A binder for this site on an NlpC/P60 family protein from Desulfovibrionaceae has to reconcile two kinds of chemistry. A loop running between helices presents backbone groups that can hydrogen-bond, while nonpolar and charged side chains lie close together along and beside it. Covering the nonpolar surface risks stripping water from polar groups without offering them a new partner.

The target sequence is: MPPAWVNGYVGVPYLEEGRTASGCDCYGLVRLVQWQERGIAMPELSHLAYRKRATPEERIALGESIKAYDAAAVGWTLLQPGEPMREFDVIWLRHGGPIHFGVAIDRRTMLHVEEGADAVLERLDTVQWKNRILGVYRHA

The starting design, a helical minibinder of 85 residues, is: SIEERLLKEMKKILKEFEKAGLKKTPAYIFYKDLYDSMVAPYEEFKRTGKLSKESQQNFVNGQKLFIKAAKEDLKELKKEQKAAQ

Predicted structure:
Amino acid sequence: MPPAWVNGYVGVPYLEEGRTASGCDCYGLVRLVQWQERGIAMPELSHLAYRKRATPEERIALGESIKAYDAAAVGWTLLQPGEPMREFDVIWLRHGGPIHFGVAIDRRTMLHVEEGADAVLERLDTVQWKNRILGVYRHA
Amino acid sequence: SIEERLLKEMKKILKEFEKAGLKKTPAYIFYKDLYDSMVAPYEEFKRTGKLSKESQQNFVNGQKLFIKAAKEDLKELKKEQKAAQ
């Protein structure tokens, strides 16, 4: 059964650069969940072009910026390969655009929102998704 | 409150980045974004009182991590400036 907090987010509409319950992009939804449910602040990242078509160099630069400020600076640790996901982990994926994000609700399911849809739950242990995971981050 | 005291300390660190001419560094851009992402939601929380004790503790812990990491990055960047002179 999904955690009770999930009910407040399924159906949140997609809005490019959205950061509120009235509309979120993929990162905005994750950021909203962490703040509202846990009081964990995440940067807005509005000056990065993660939502647009990005060159390979831009994707690498975004990834390096995130890694440079990971665990000690913001409390997030990149999980080792094979470590199972857990509720509230942030999932970094390759999907649609150059970078996509979701929040884990259990070991195999994420909450996310993408252009053209409202926020939904997706199983990540399927062929559709399991090869698209770039990283999983857990807050200390 | 502790949250307000820590927000002031975070802002002071950002001003030290600025005084050192480090506003274009990835570190400053990141910490400024994160600081701005804490101030307005905290002010709204104060008005409404809706965060649990656990969430308040997570917020304070995040502020402490910010302060430790930003001070370390500032010190390191200042060393790099001197080495480049």
């Amino acid at each position: 059964m999904p955690p009770a907090w999930v009910n407040g987010y399924v159906g949140v509409p997609y809005l490019e650069e959205g950061r509120t319950a009235s509309g979120c992009d993929c990162y905005g939804l994750v950021r909203l969940v962490q703040w509202q449910e846990r009081g964990i602040a995440m940067p807005e990242l509005s000056h990065l072009a993660y939502r647009k078509r990005a060159t390979p160099e831009e994707r690498i630069a975004l990834g390096e910026s995130i890694k440079a400020y990971d665990a000690a600076a913001v409390g997030w640790t990149l999980l080792q390969p094979g470590e199972p996901m857990r509720e509230f982990d942030v999932i970094w994926l390759r999907h649609g655009g150059p970078i996509h994000f979701g929040v884990a609700i259990d070991r195999r399911t994420m909450l996310h929102v993408e252009e053209g849809a409202d926020a939904v739950l997706e199983r990540l242990d399927t062929v559709q998704w399991k090869n698209r995971i770039l990283g999983v981050y857990r807050h200390a | 409150s502790i949250e307000e005291r820590l927000l002031k300390e975070m802002k002071k660190i950002l001003k030290e980045f600025e005084k050192a001419g480090l506003k274009k560094t990835p570190a400053y851009i990141f910490y400024k974004d994160l600081y701005d992402s804490m101030v307005a939601p905290y002010e709204e929380f104060k008005r409404t009182g809706k965060l649990s004790k656990e969430s308040q503790q997570n917020f304070v812990n995040g502020q402490k991590l910010f302060i430790k990491a930003a001070k370390e990055d500032l010190k390191e960047l200042k060393k790099e400036q001197k080495a480049a002179q």

All structures here are computer models, and all effects on binding are predicted from them rather than measured.

At the start, the binder's second helix lies along the target loop from Ala41 to His47 and also reaches target Trp35, Tyr69, Ala73 and Val74. Its third helix meets target Trp35, Arg38, Ile40 and Ala73. Each mutant is built on the best design so far, called the baseline, and compared with it.

Consider Ala40Glu+Asp73Lys. Relative to the starting design, predicted affinity is raised. Neither binder position, 40 in the second helix or 73 in the third, holds a steady contact with the target before or after, and binder Ser37 loses its hydrogen bond to the backbone of target Glu44. The contacts do not explain the gain. Both swaps enter the baseline.

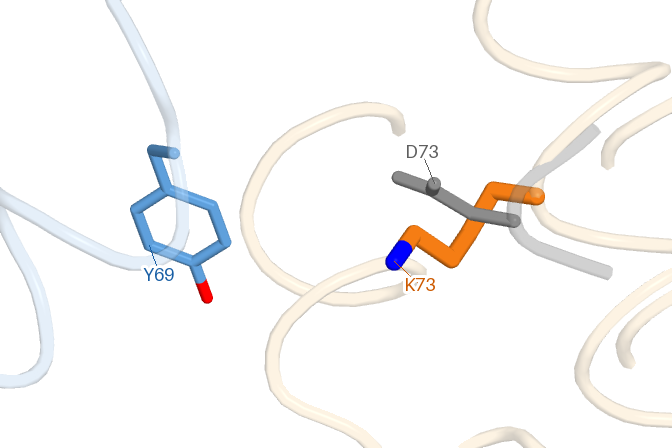
Asp73Lys near target Tyr69, with the old side chain in gray, the new one in orange and the target in blue. Dashes in these pictures mark polar contacts in a single prediction; the text goes by what most predictions agree on, which may be fewer bonds.

With Asp33Glu+Ser37Ala, the binder is expected to bind less avidly. In the second helix, Glu33 keeps the aspartate's hydrogen bond to the backbone of target Leu45 but trades the one to Glu44 for one to His47. Ala37 lacks the hydroxyl that bonds to target Arg31 and the Met42 backbone. Losing that hydroxyl is a plausible cost, though this mutant cannot separate the swaps. Neither is kept.

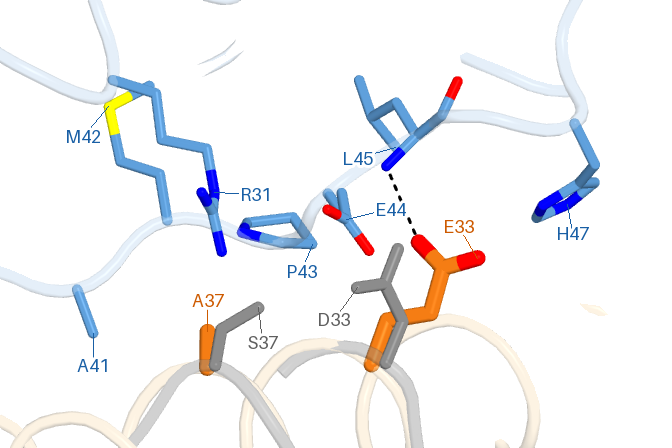
Asp33Glu+Ser37Ala beside target Arg31, Met42, Glu44, Leu45 and His47.

The status of Pro26Glu+Leu65Phe is a predicted affinity greatly diminished versus the baseline. Binder Pro26, in the second helix, only grazes target Tyr69, and Leu65, in the third, brushes target Ala73, Val74 and Gly75. The mutant cannot be placed reliably on the target, so there are no new contacts to interpret and neither swap can be singled out. Both are dropped.

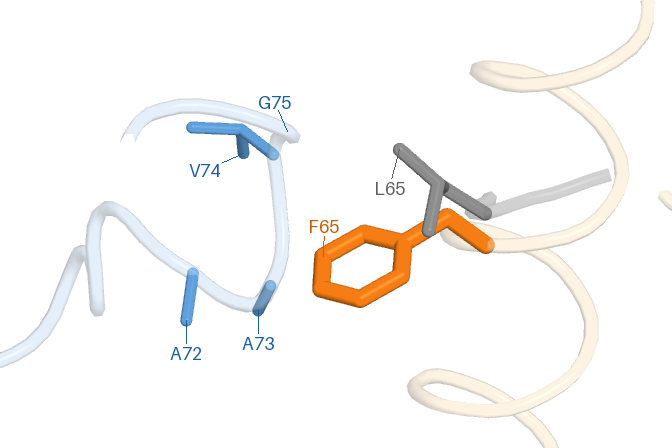
Leu65Phe with target Ala72, Ala73, Val74 and Gly75.

Consider Glu54Gln. Modelled affinity is neither raised nor lowered. This third-helix position lies at the fringe of target Arg38 whether it carries an acid or an amide. The glutamate has no salt bridge to lose, which may be why its charge matters little. The baseline stands.

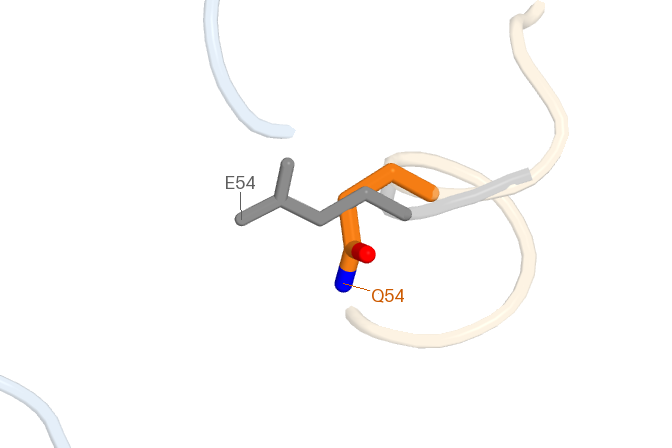
Glu54Gln, with no target residue near enough to be drawn.

With Pro41Phe, the models suggest, the binder may well bind more avidly. Proline at this second-helix position touches only target Trp35, whereas phenylalanine lies against Arg31, Trp35 and Ala41. Elsewhere, binder Phe30 and Tyr31 pick up target Asp70, and binder Ser37 regains its bond to the target Glu44 backbone. The ring probably covers more of the patch, and removing a proline may also steady the helix. Phe41 joins the baseline.

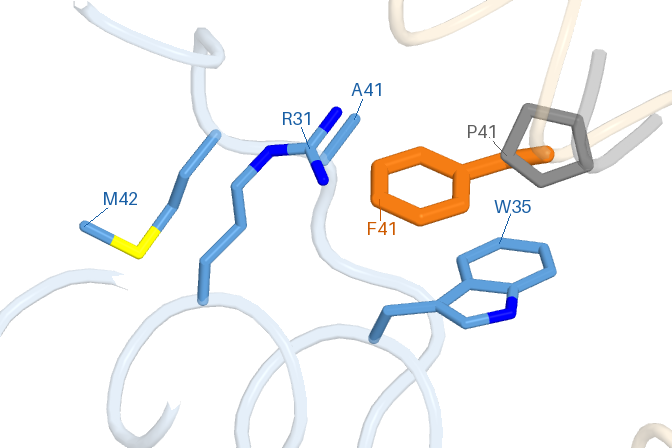
Pro41Phe among target Arg31, Trp35, Ala41 and Met42.

For Asp33Asn, computed affinity is retained from the baseline. Binder Asp33 rests against target Pro43 and Glu44 and hydrogen-bonds to the backbone of Glu44 and Leu45, while asparagine only skims that loop. The bonds apparently bring little net benefit, perhaps because a carboxylate pays heavily to shed its water. Asp33 stays.

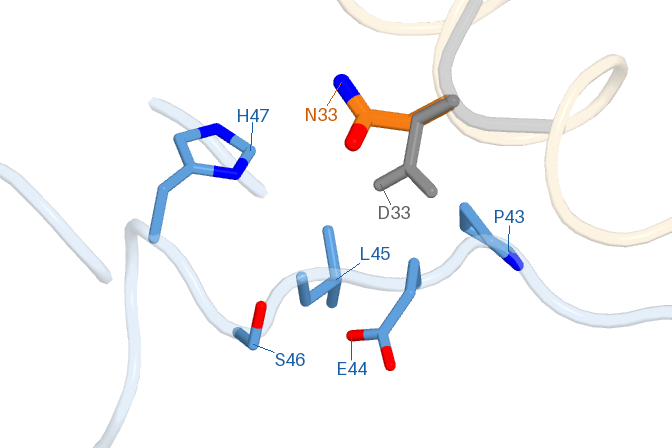
Asp33Asn along the target loop from Pro43 to His47.

Consider Leu34Ala+Leu51Ala. Relative to the baseline, predicted affinity is lowered. Binder Leu34, in the second helix, covers target Ala41, Met42, Pro43 and Val74, and alanine scarcely reaches the last two. In the binder's loop, shortening Leu51 ends its contact with target Trp35. Lost nonpolar packing at one or both positions is the likely cause, despite some new contacts from the third helix. Both leucines remain.

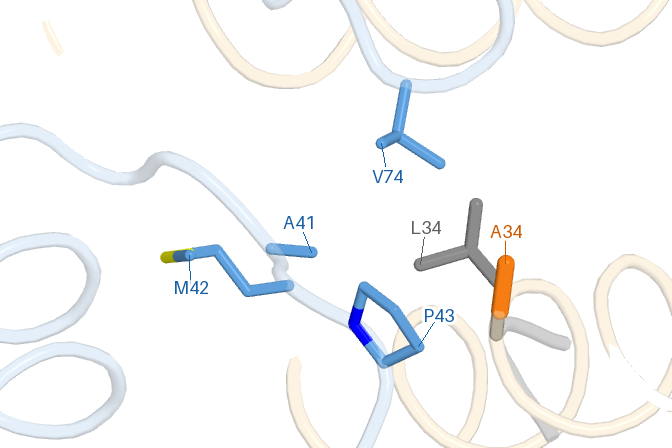
Leu34Ala facing target Ala41, Met42, Pro43 and Val74.

With Leu51Ile, the binder is expected to bind just as before. Either isomer leans on target Trp35, so this loop position seems indifferent to where its nonpolar side chain branches. The swap is not carried forward.

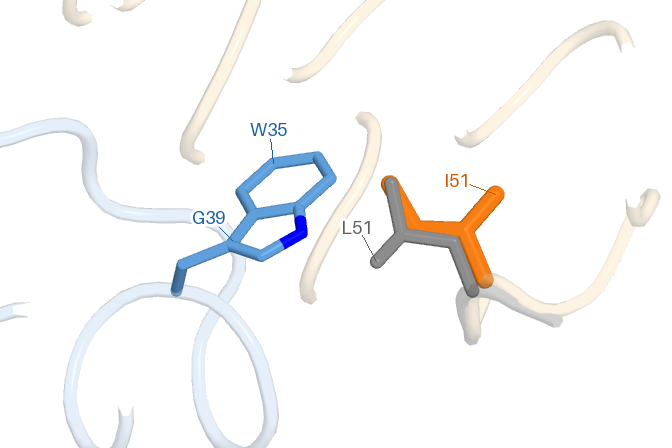
Leu51Ile beside target Trp35 and Gly39.

The status of Leu34Val+Phe45Asp is predicted affinity retained. Binder Val34 gives up target Ala41 and Met42 but still presses on Pro43 and Val74, which may be enough. Further along the second helix, Asp45 sits against target Trp35, which the phenylalanine only brushes. Binder Leu51 also gains target Gly39, so compensation is possible. The baseline is unchanged.

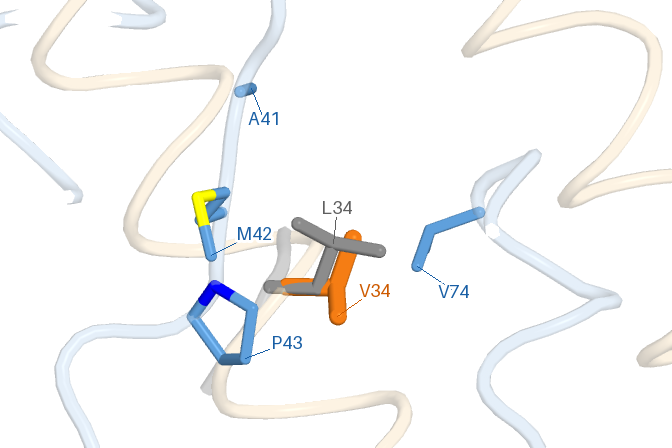
Leu34Val with target Ala41, Met42, Pro43 and Val74.

Consider Glu40Phe. Computed affinity moves neither up nor down. In the current baseline, binder Glu40 forms a salt bridge with target Arg31 but also lies near the like charge of target Glu44. Phenylalanine makes no lasting contact, so an attraction and a repulsion vanish together and may roughly cancel. Glu40 is kept.

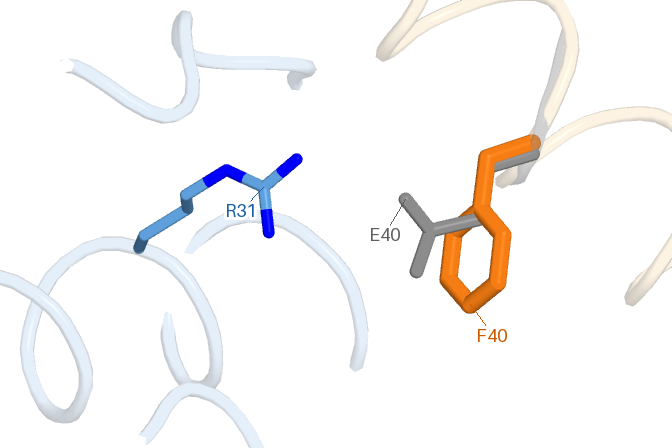
Glu40Phe near target Arg31.

With Tyr31Lys+Phe45Ala, the binder is predicted to hold the target as avidly as before. Binder Tyr31, in the second helix, touches and hydrogen-bonds to target Asp70, while lysine finds no steady partner despite its opposite charge. Ala45 meets target Trp35, and binder Phe30 shifts from target Asp70 and Val74 toward Leu45, Leu48 and Ser65. The tyrosine's bond appears dispensable in this setting. Neither swap is adopted.

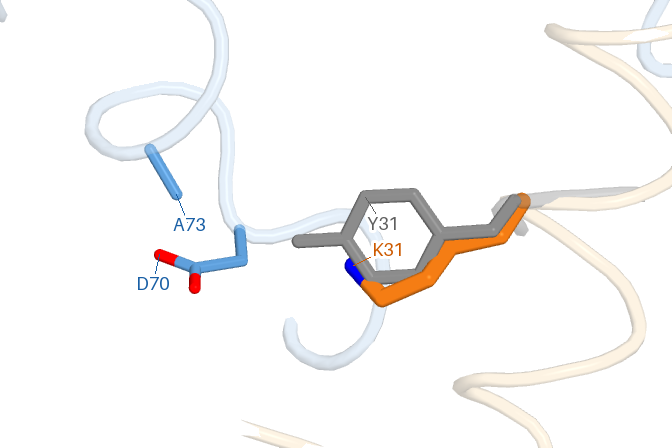
Tyr31Lys with target Asp70 and Ala73.

For Asp33Asn+Leu34Tyr, modelled affinity is diminished versus the baseline. Binder Tyr34 keeps the leucine's partners and adds a hydrogen bond to the backbone of target Ala41, while Asn33 loses the aspartate's backbone bonds and rests on target His47. Since Asp33Asn alone is neutral, the loss points to the tyrosine or to the combination. The larger, more polar ring may fit poorly against the loop, although its own contacts show no such problem. The pair is discarded.

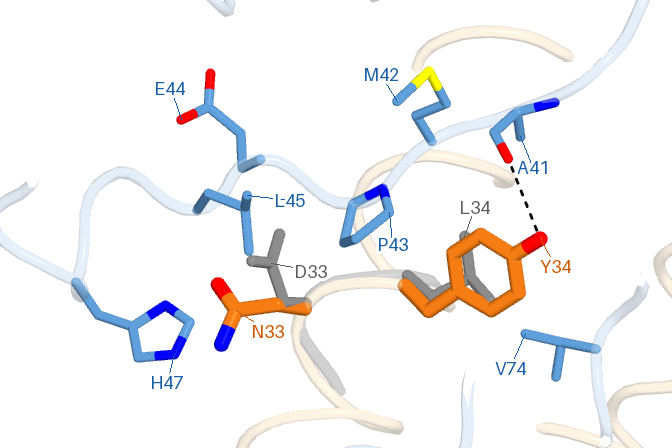
Asp33Asn+Leu34Tyr against target Ala41 through Leu45, His47 and Val74.

Consider Glu44Ser+Leu65Lys. Predicted affinity is neither raised nor lowered. The binder's own Glu44, in the second helix, has only a glancing contact with target Trp35, and serine has no steady one. Lys65 meets target Val74 as leucine does, presumably through the hydrocarbon part of its side chain. The baseline stays as it is.

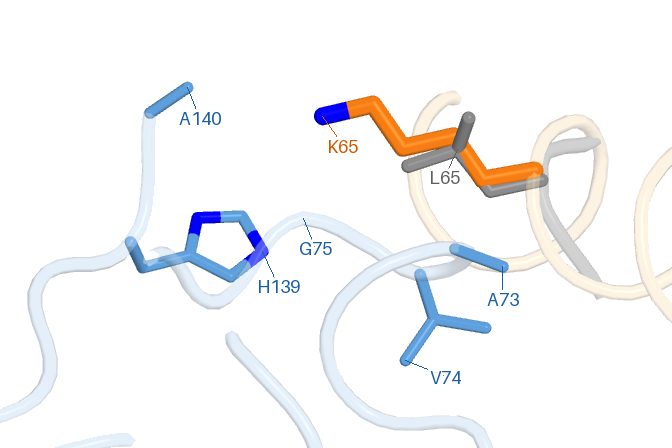
Leu65Lys near target Ala73, Val74, Gly75, His139 and Ala140.

With Ser55Ala+Ala69Thr, the modelled binder may well bind just as before. In the third helix, Ala55 stays against target Arg38 but loses the serine's hydrogen bond to its backbone. Thr69 stays against target Ala73 and adds a bond to that backbone, while binder Phe30 and Tyr31 lose contacts with target Asp70. These changes may offset one another or may each be small. Neither swap is kept.

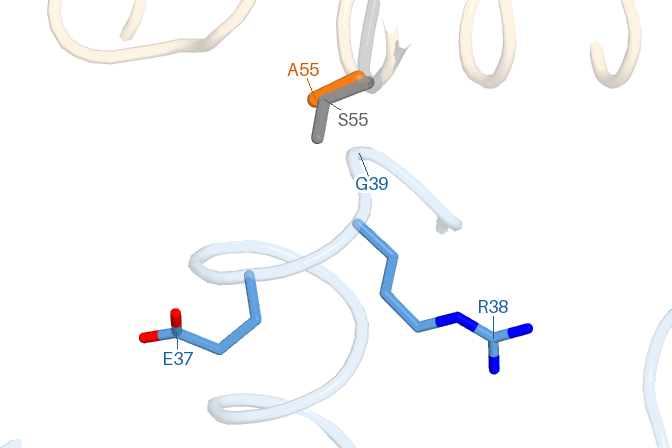
Ser55Ala beside target Glu37, Arg38 and Gly39.

The status of Ser37Thr is computed affinity retained. Threonine preserves the hydrogen bond to target Arg31 but not those to the Met42 and Glu44 backbone, and binder Glu40 loses both of its charged neighbours on the target. Set beside the mutant containing Ser37Ala, this suggests that a hydroxyl reaching Arg31 is the useful feature. Ser37 remains.

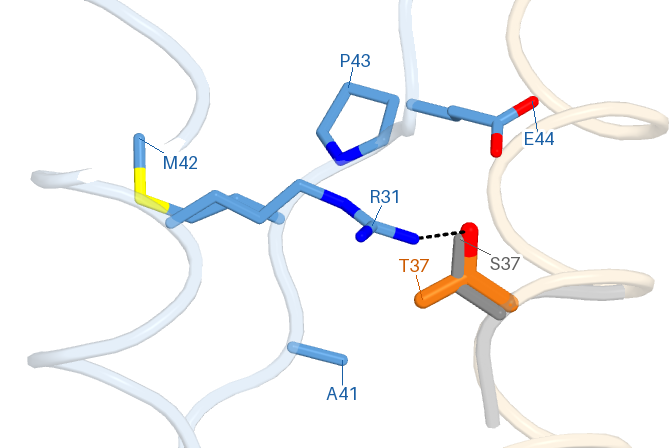
Ser37Thr with target Arg31 and Ala41 through Glu44.

Consider Phe30Met. Predicted affinity is level with the baseline. In the second helix, Phe30 lies on target Pro43, Tyr69, Asp70 and Val74, whereas methionine keeps Tyr69 and reaches Leu45. Binder Tyr31 also loses its bond to target Asp70. A flexible nonpolar chain seems able to stand in for the ring, but the swap is not taken up.

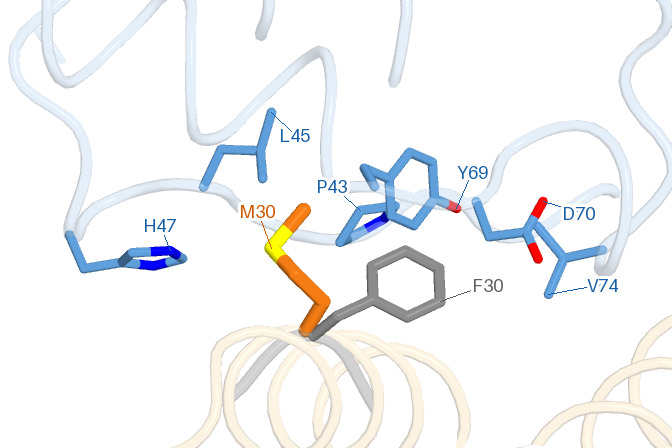
Phe30Met among target Pro43, Leu45, His47, Tyr69, Asp70 and Val74.

With Glu44Gln+Ala69Leu, binding is expected to be as avid as before. Binder Gln44 turns a marginal contact with target Trp35 into a hydrogen bond, and Leu69 touches target Ala73 as alanine does. Meanwhile, bonds from binder Tyr31 to target Asp70 and from binder Ser37 to the target Met42 backbone disappear, possibly cancelling any gain. The baseline holds.

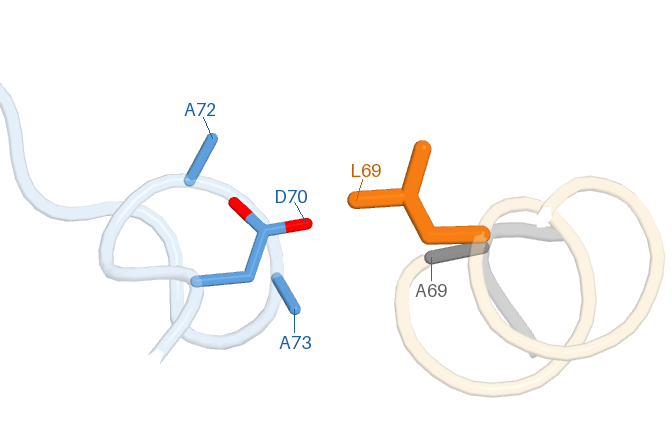
Ala69Leu near target Asp70, Ala72 and Ala73.

For Asp33Glu+Lys73Arg, modelled affinity is retained. Binder Glu33 leaves target Glu44 and hydrogen-bonds with Leu45, Ser46 and His47. Arg73 forms a salt bridge with target Asp70, which lysine hardly reaches, and binder Ser37 loses its bond to the target Glu44 backbone. The new polar contacts may only repay the cost of dehydrating and ordering long side chains. Neither swap goes forward.

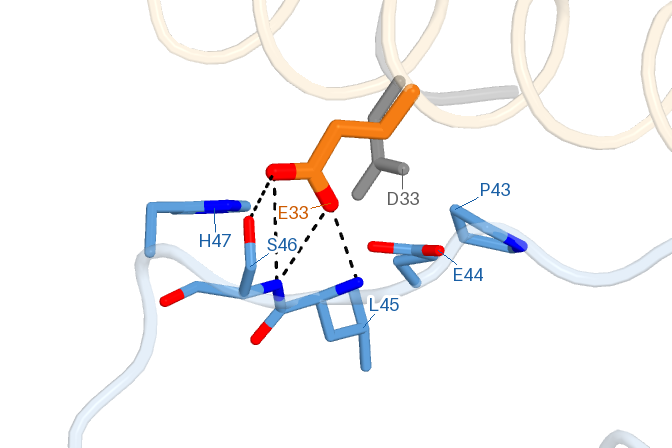
Asp33Glu along target Pro43 through His47.

Consider Phe41His+Gln63Met. Relative to the baseline, predicted affinity is neither raised nor lowered. Binder His41 still lies against target Trp35 and Ala41, though no longer Arg31, and position 63 in the third helix has no steady contact either way. A smaller, more polar ring thus seems to serve at position 41. The baseline keeps Phe41 and Gln63.

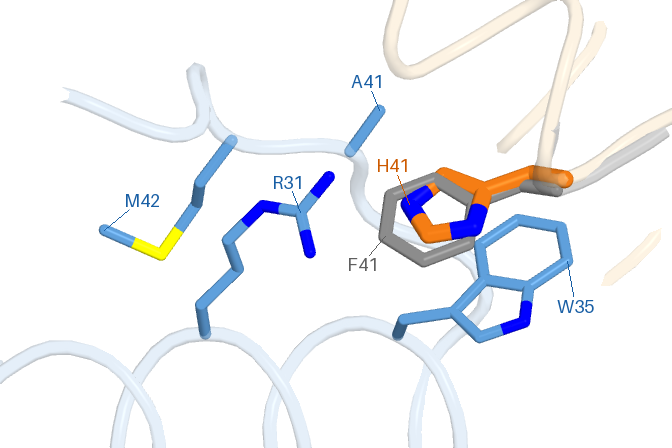
Phe41His among target Arg31, Trp35, Ala41 and Met42.

The best design overall carries Ala40Glu+Pro41Phe+Asp73Lys. It is predicted to bind far better than the start, and its interface is modelled with confidence.

Its sequence is: SIEERLLKEMKKILKEFEKAGLKKTPAYIFYKDLYDSMVEFYEEFKRTGKLSKESQQNFVNGQKLFIKAAKEKLKELKKEQKAAQ

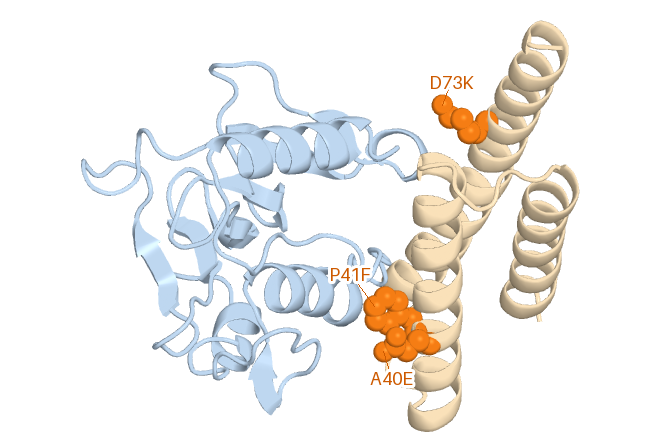
The whole final complex, with the target in pale blue, the binder in pale orange and the side chains changed by Ala40Glu+Pro41Phe+Asp73Lys as orange spheres.

For this target, the predictions favor a helix laid along the loop from Ala41 to His47, with nonpolar packing on either side. The clearest preference is for an aromatic ring rather than proline at binder position 41, against target Trp35 and Ala41. Phenylalanine there is the only gain traced to a single swap, and histidine appears to serve too. The models also favor leucine or valine at binder 34 over target Pro43 and Val74, leucine or isoleucine at binder 51 on target Trp35, and serine or threonine at binder 37 to reach target Arg31. Binder 30 accepts phenylalanine or methionine against target Tyr69. Binder Glu40 and Lys73 help as a pair, for reasons that remain unclear.

Polar contacts from binder positions 31, 33, 44 and 55 look negotiable, and extra hydrogen bonds or salt bridges do not reliably raise predicted affinity. The combinations the predictions disfavor are alanine at both 34 and 51, Tyr34 with Asn33, Ala37 with Glu33 and, most strongly, Glu26 with Phe65.